Q: How does the starting nanobody sit on its target, a PadR N-terminal domain-containing transcription regulator from Bacillota? Each chain is numbered sequentially, with no antibody scheme.

Target: MARAKFQTLTEQMFYILLCLRTECCGTDVMEQVRQLTRDRVTVGPGTLYSLLDSFLQAGMIRETRVEGRKRSYLITEAGQKALEEEYRRLQILTADYEACTGERRRLE

Starting design: QVQLQESGGGLVQPGGSLRLSCAASGFFFNIFEMSWVRQAPGEGREWVSSISSFGEKTYYADSVKGRFTIARDNVKNTLYLLMDSLKSDDTAVYYCARLDAGTGEYESWGQGTQVTVSS

The predicted pose of the binder on its target:
């Protein structure tokens, strides 16, 4: 492994993986990310398919169905782990911010 | 257009049971946390129950724990509330609602279904 490309996830990567917890095709993923984030995060087709290809090569998603020109994808165990690790990283980051600034402490 | 349509309410005696349904359309139902919220006459809205997008986590208000069960069918795009051991305090209009996780506010509501528990 020459580079740690997925040591952290960009916001687009995070939401794409989150939506691929359900099997869906690329066009549906774009719409799901838009709906889930209330348009805060959008992913264009070029960026989407580049990220999907990267996820496939990293083993974070798998192709589940090819029907003519449509391809469907689903997160793998490795992808789910990466998603969960990013979630925990973000929790720690926000907890550190709260501790340093005096914001209300997070309760577990 | 997001559409939520509740059904299954009615008049029941104390101790009775009802199953509420909420048909959802116009959005990808399976990616959203969904909730039941109720409003009794002369009172504010009261959160009743919530269920995660895949149904793996459920949450209940203390007033309904052990008596109510929330469920969802992501194939049929339908949310359910199974209500057992109903009490007069459960009398309310019941709404299904989609939660905006970013703001913590409910962003879409159905028309509601009336549940009346009377002796």
């Amino acid at each position: 492994m020459a580079r740690a490309k997925f040591q952290t996830l960009t916001e687009q990567m995070f939401y794409i993986l989150l939506c691929l917890r359900t099997e869906c095709c690329g066009t549906d993923v774009m719409e799901q990310v838009r709906q889930l984030t209330r348009d805060r995060v959008t992913v264009g087709p070029g960026t989407l398919y580049s990220l999907l290809d990267s996820f496939l090569q990293a083993g974070m998603i798998r192709e589940t169905r090819v029907e003519g020109r449509k391809r469907s994808y689903l997160i793998t165990e490795a992808g789910q782990k990466a998603l969960e690790e990013e979630y925990r990283r973000l929790q720690i980051l926000t907890a550190d911010y709260e501790a340093c600034t005096g914001e209300r402490r997070r309760l577990e | 257009q997001v559409q939520l349509q509740e059904s299954g309410g009615g008049l029941v005696q104390p101790g009775g049971s009802l199953r509420l349904s909420c048909a959802a359309s116009g959005f990808f139902f399976n990616i959203f946390e969904m909730s039941w919220v109720r409003q009794a006459p002369g009172e504010g809205r009261e959160w009743v129950s919530s269920i995660s997008s895949f149904g793996e986590k459920t949450y209940y208000a203390d007033s309904v724990k052990g008596r109510f069960t929330i469920a969802r069918d992501n194939v049929k795009n339908t949310l359910y509330l199974l209500m057992d051991s109903l009490k007069s305090d459960d009398t309310a209009v019941y709404y299904c609602a989609r939660l905006d996780a970013g703001t913590g506010e409910y962003e879409s509501w159905g028309q509601g279904t009336q549940v009346t528990v009377s002796s």

A: Every structure and binding change here comes from a computational prediction, with nothing measured. In the binder's CDR1 loop, Phe28, Ile31 and Phe32 lie along a target helix bearing Asp28, Glu31, Gln32, Gln35 and Leu36, while Asn30 hydrogen-bonds to target Thr22. In CDR2, Phe54 rests against target Arg21 and Thr22, and Glu56 forms a salt bridge with that arginine. In CDR3, Asp100 and Glu107 pair with the target's loop residue Arg38, which also meets binder Phe32 and the Leu99 backbone and lies near the like charge of binder Arg98.

Q: Binder Asp100 leans on target Arg38 as well as pairing with it. Does p.Asp100Tyr improve binding?

A: Yes, an improvement is predicted, and this becomes the working design. Tyr100 gives up the salt bridge but stays against Arg38 and hydrogen-bonds to target Arg40, while binder Glu107 adds packing against Arg38. An aromatic ring may suit the arginine's flat, charged end.

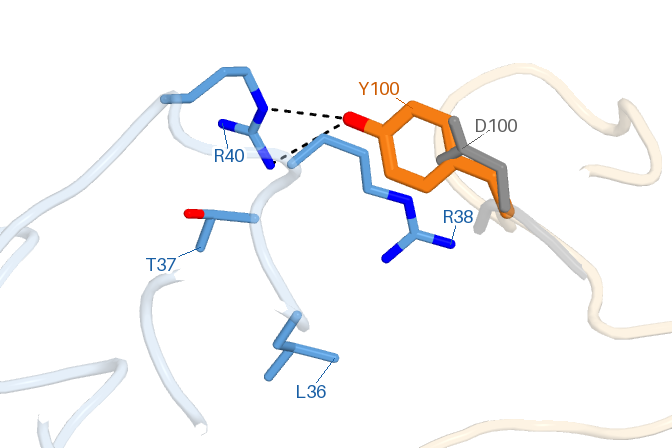
The p.Asp100Tyr site, with the old side chain gray, the new one orange, and target Leu36, Thr37, Arg38 and Arg40 blue. The close-ups each come from a single predicted structure, whose polar contacts are dashed; the text follows the consensus of the predictions, so the two can differ.

Q: Binder Gly26 grazes target Gln35, and Phe54 rests on target Arg21. Does p.Gly26Ala with p.Phe54Thr hurt?

A: Yes, predicted binding suffers. No reliable pose emerges to explain it, and either mutation could be responsible.

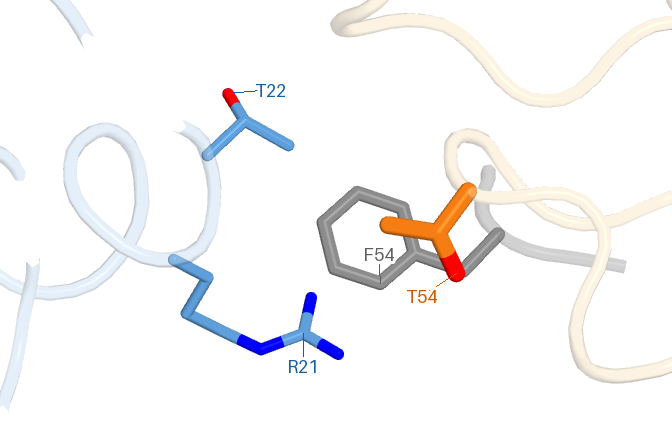
The p.Phe54Thr mutation beside target Arg21 and Thr22.

Q: Binder Phe28 lies across target Asp28, Glu31, Gln32 and Gln35, with a backbone hydrogen bond to the last. Is p.Phe28Asp better, worse or a tie?

A: Far worse in the prediction, and the binder's placement is uncertain. Losing the ring probably removes broad packing, and a negative charge near two target acids may add to the cost.

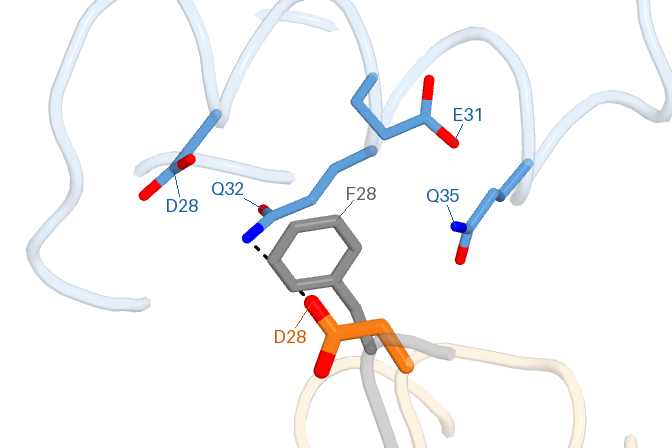
The p.Phe28Asp mutation with target Asp28, Glu31, Gln32 and Gln35.

Q: In the working design, Asn30 only brushes target Thr22, and Ile31 contacts target Gln32. How do you rate p.Asn30Tyr with p.Ile31His?

A: As a much worse predicted binder, without a dependable pose. Two bulkier side chains may be hard to fit here, but their effects cannot be separated.

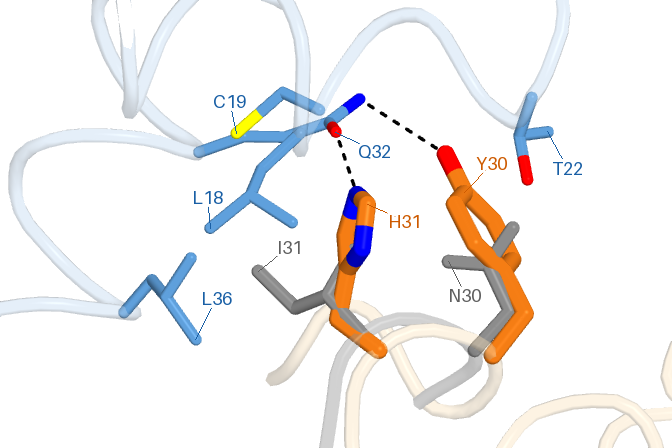
The p.Asn30Tyr and p.Ile31His mutations near target Thr22, Gln32 and Leu36.

Q: Is p.Phe28Pro, replacing the binder ring that spans the target helix, an improvement?

A: No, the model gives a large regression and no clear binding arrangement. Proline lacks the broad aromatic face and also constrains the backbone, and either could matter.

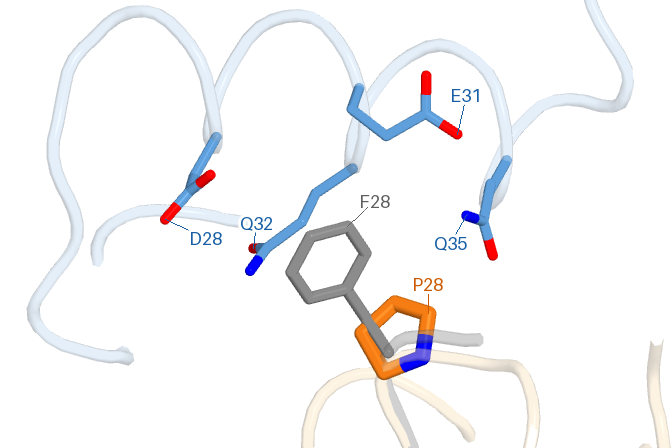
The p.Phe28Pro mutation with target Asp28, Glu31, Gln32 and Gln35.

Q: Binder Phe27 makes only glancing contact with target Gln35. Before I order p.Phe27Gln, does it hurt?

A: Yes, computed binding suffers badly, and the pose is unresolved. So slight a contact does not explain that. The ring might instead support the shape of CDR1.

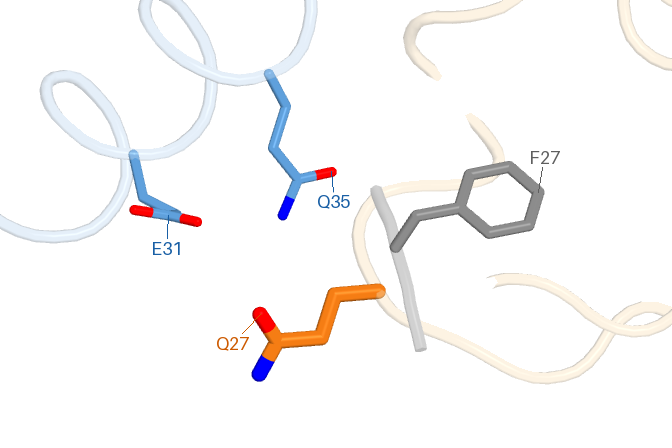
The p.Phe27Gln mutation near target Glu31 and Gln35.

Q: Binder Phe28 touches two target acids, Asp28 and Glu31. Would you tag p.Phe28Arg better, worse or tied?

A: Much worse, by prediction, with no trustworthy placement. A complementary charge apparently cannot substitute for the ring's packing.

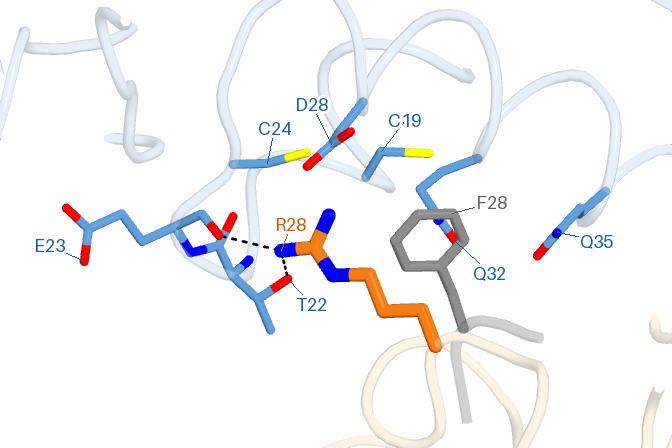
The p.Phe28Arg mutation among target residues including Glu23, Asp28, Gln32 and Gln35.

Q: Binder Tyr100 lies against target Arg38 and hydrogen-bonds to Arg40. Is p.Tyr100Glu a better, worse or equivalent binder?

A: A far worse one is expected, and its contacts cannot be assigned. Both acids at this position rank below tyrosine, suggesting that the ring offers more than a negative charge does, even beside arginines.

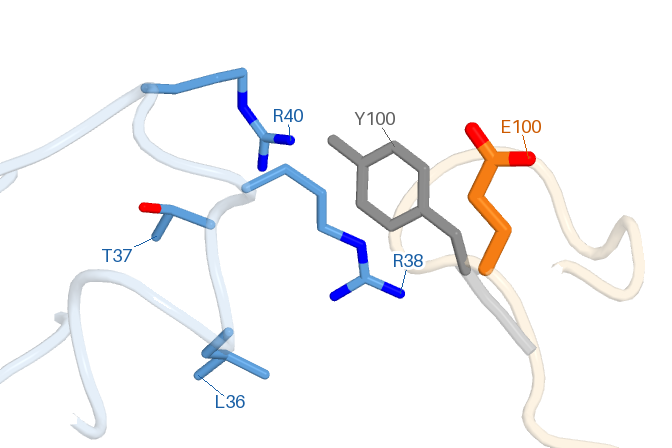
The p.Tyr100Glu mutation with target Leu36, Thr37, Arg38 and Arg40.

Q: Does p.Phe28Ser improve things, with a small polar group where the binder's ring meets the target helix?

A: No, it is a predicted regression, with an uncertain pose. Serine is probably too small to cover the same surface.

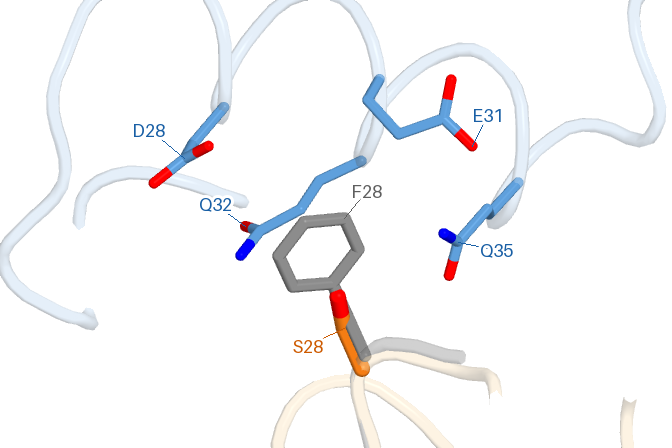
The p.Phe28Ser mutation with target Asp28, Glu31, Gln32 and Gln35.

Q: And p.Phe28Ile, which keeps that helix-facing binder position hydrophobic: does it do harm?

A: Yes, modelled binding falls sharply, and no convincing complex forms. Hydrophobicity alone seems insufficient, as branched isoleucine lacks phenylalanine's reach and flatness.

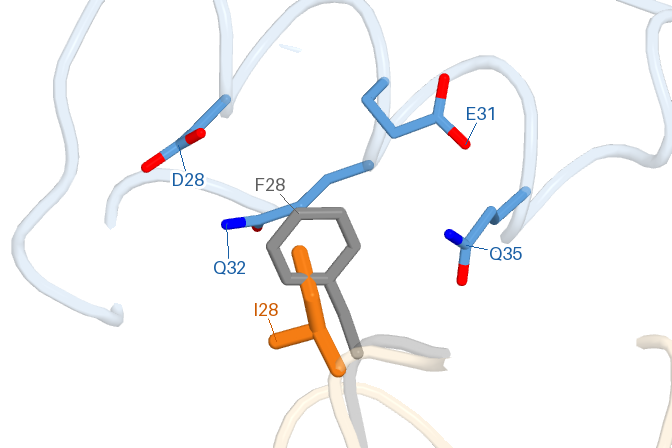
The p.Phe28Ile mutation with target Asp28, Glu31, Gln32 and Gln35.

Q: Binder Phe32 nestles against target Gln35 and Leu36. Better, worse or a tie for p.Phe32Ser?

A: Far worse, the prediction says, with no reliable view of the new contacts. Serine presumably gives up the nonpolar cover that the ring provides for Leu36.

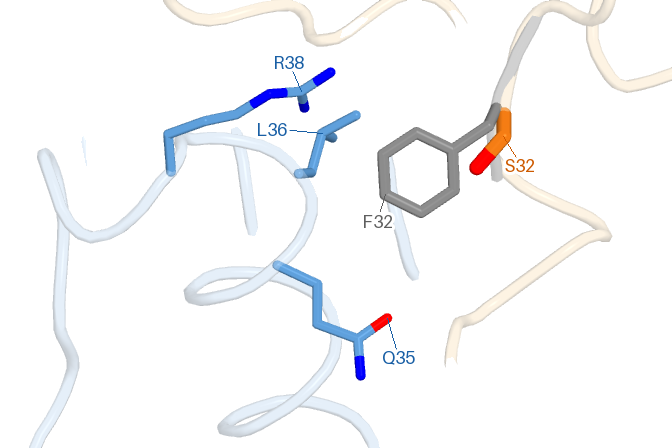
The p.Phe32Ser mutant laid onto the earlier design's pose, with target Gln35, Leu36 and Arg38.

Q: Evaluate p.Phe32Gln with p.Tyr100Trp. The first site meets target Gln35 and Leu36, the second target Arg38 and Arg40.

A: It is computed to bind much less well, and its placement is unclear. Losing binder Phe32 could be enough, given the serine result there, so tryptophan cannot be judged by itself.

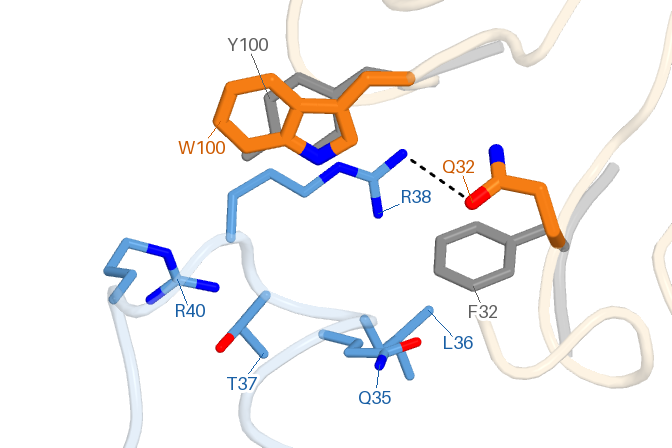
The p.Phe32Gln and p.Tyr100Trp mutations with target Gln35, Leu36, Arg38 and Arg40.

Q: Binder Glu107 has both packing and a salt bridge with target Arg38. Is p.Glu107Asp an improvement?

A: Yes, predicted binding improves, and Asp107 joins Tyr100 in the working design. The salt bridge survives, although this position's packing and the hydrogen bond from binder Tyr100 to target Arg40 disappear. A shorter acid may pair with less loss of flexibility, but the contacts alone do not explain the gain.

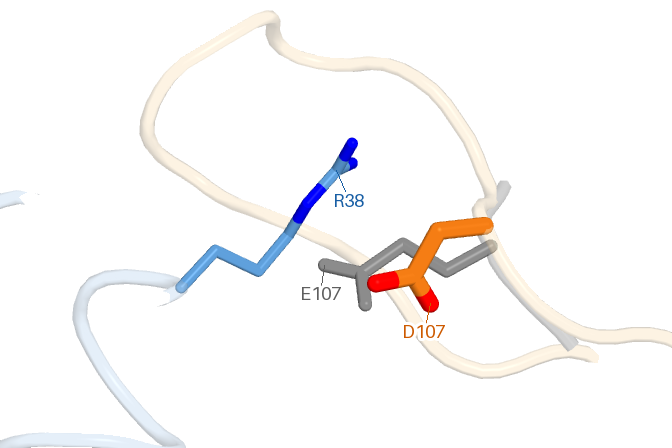
The p.Glu107Asp mutation beside target Arg38.

Q: Binder Phe27 skims target Gln35, and Phe54 sits against target Arg21. Would p.Phe27Leu with p.Phe54Gly hurt?

A: Yes, expected binding drops steeply, leaving no settled pose. Glycine removes a packing side chain and leucine might disturb CDR1, but the share of each is unknown.

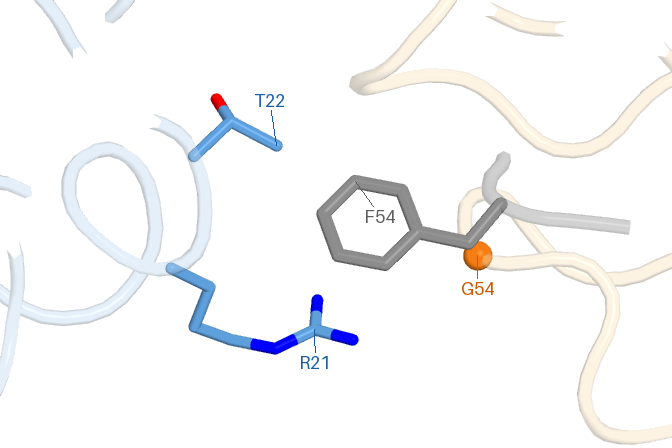
The p.Phe54Gly mutation beside target Arg21 and Thr22.

Q: Binder Asn30 has just marginal contact with target Thr22. Which tag fits p.Asn30His: better, worse or tie?

A: Better in the model, so His30 is carried forward. It hydrogen-bonds to Thr22 and presses against it, and binder Phe54 now reaches Thr22 too. A compact polar ring seems to suit threonine, which offers both a hydroxyl and a methyl group.

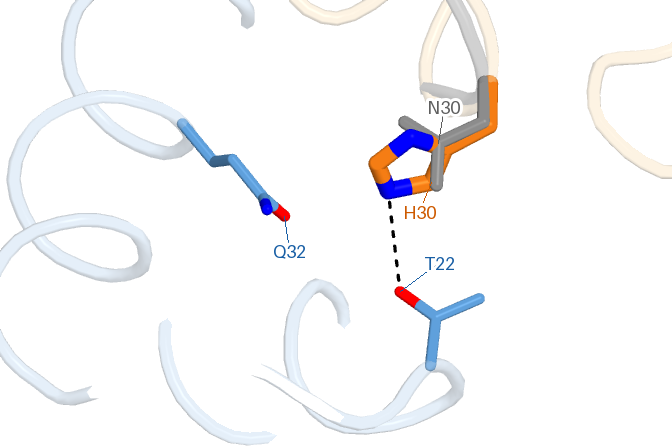
The p.Asn30His mutation with target Thr22 and Gln32.

Q: With binder His30 holding target Thr22 in those two ways, is p.His30Arg better, worse or equivalent?

A: A worse binder is predicted. Arg30 still lies against Thr22 but lacks the hydrogen bond, which plausibly accounts for the decline. His30 stays.

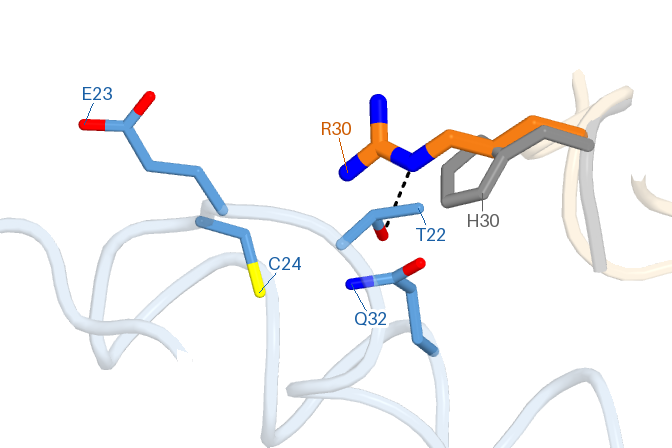
The p.His30Arg mutation with target Thr22, Glu23, Cys24 and Gln32.

Q: Does p.Phe27Asn with p.His30Thr improve binding? It replaces the binder's light touch on target Gln35 and its hydrogen-bond partner for target Thr22.

A: No, a large regression is predicted, with no firm placement. Other replacements of binder Phe27 and His30 each fare poorly alone, so both mutations may contribute.

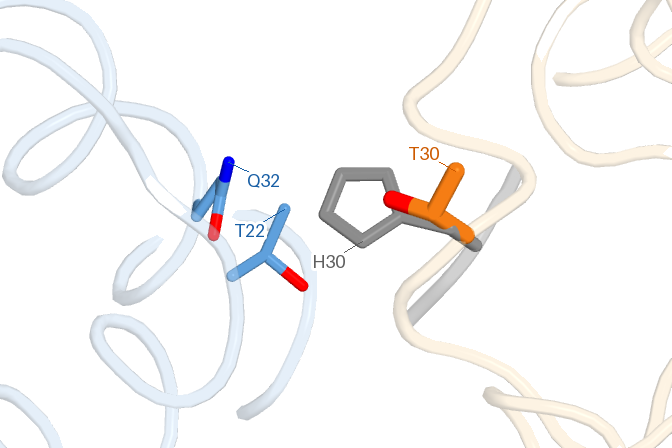
The p.His30Thr mutation with target Thr22 and Gln32.

Q: Binder Phe54 covers target Arg21 and Thr22, while binder Tyr106 has no consistent target contact. Before p.Phe54Leu with p.Tyr106Phe goes on the order sheet, does it hurt?

A: No, it is predicted to help, and both enter the working design. Leu54 keeps the same two partners, and Phe106 likewise makes no lasting contact. Position 54 apparently can do without a ring, but the contacts reveal neither why the pair helps nor which mutation matters.

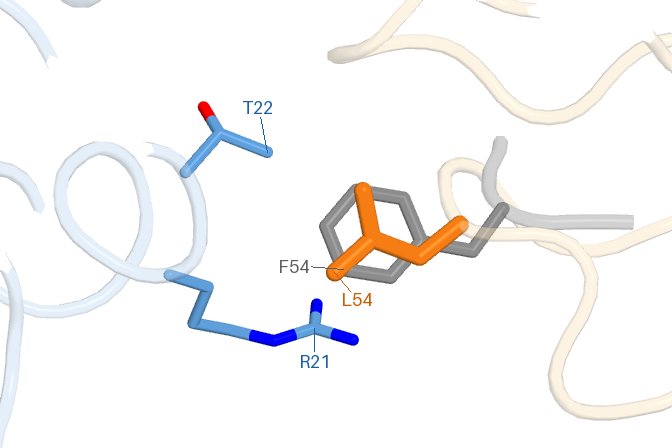
The p.Phe54Leu mutation beside target Arg21 and Thr22.

Q: Which design ranks highest overall?

A: The one combining p.Asn30His, p.Phe54Leu, p.Asp100Tyr, p.Tyr106Phe and p.Glu107Asp. Its predicted binding is far better than the starting design's, and its interface is modelled with confidence.

Its sequence is: QVQLQESGGGLVQPGGSLRLSCAASGFFFHIFEMSWVRQAPGEGREWVSSISSLGEKTYYADSVKGRFTIARDNVKNTLYLLMDSLKSDDTAVYYCARLYAGTGEFDSWGQGTQVTVSS

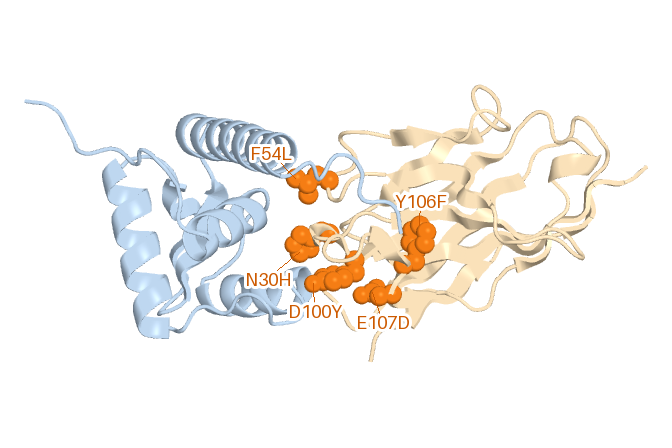
The whole final complex, with the target pale blue, the binder pale orange and side chains that differ from the start as orange spheres.

Q: What does this target want from a binder?

A: The predictions favor broad packing along its helix. Binder Phe28 spans target Asp28, Glu31, Gln32 and Gln35, while binder Ile31 and Phe32 cover target Leu36 and the nearby glutamines. At target Arg21 and Thr22, they favor a compact hydrogen-bonding ring, binder His30, alongside a nonpolar side chain such as Leu54. Binder Glu56 supplies a salt bridge to Arg21, though no mutant tests it.

Near target Arg38, they favor tyrosine at binder position 100, which in the final model rests on target Thr37 and Arg38 and hydrogen-bonds to the Thr37 backbone. Aspartate ranks above glutamate at binder position 107, although its salt bridge is not among the final contacts.

The predictions argue against replacing binder Phe28, even with a complementary charge or a branched hydrophobic residue, and against shrinking Phe32 or putting an acid at position 100 or arginine at 30. They also favor keeping binder Phe27: it hardly meets the target, yet every mutant lacking it ranks far lower.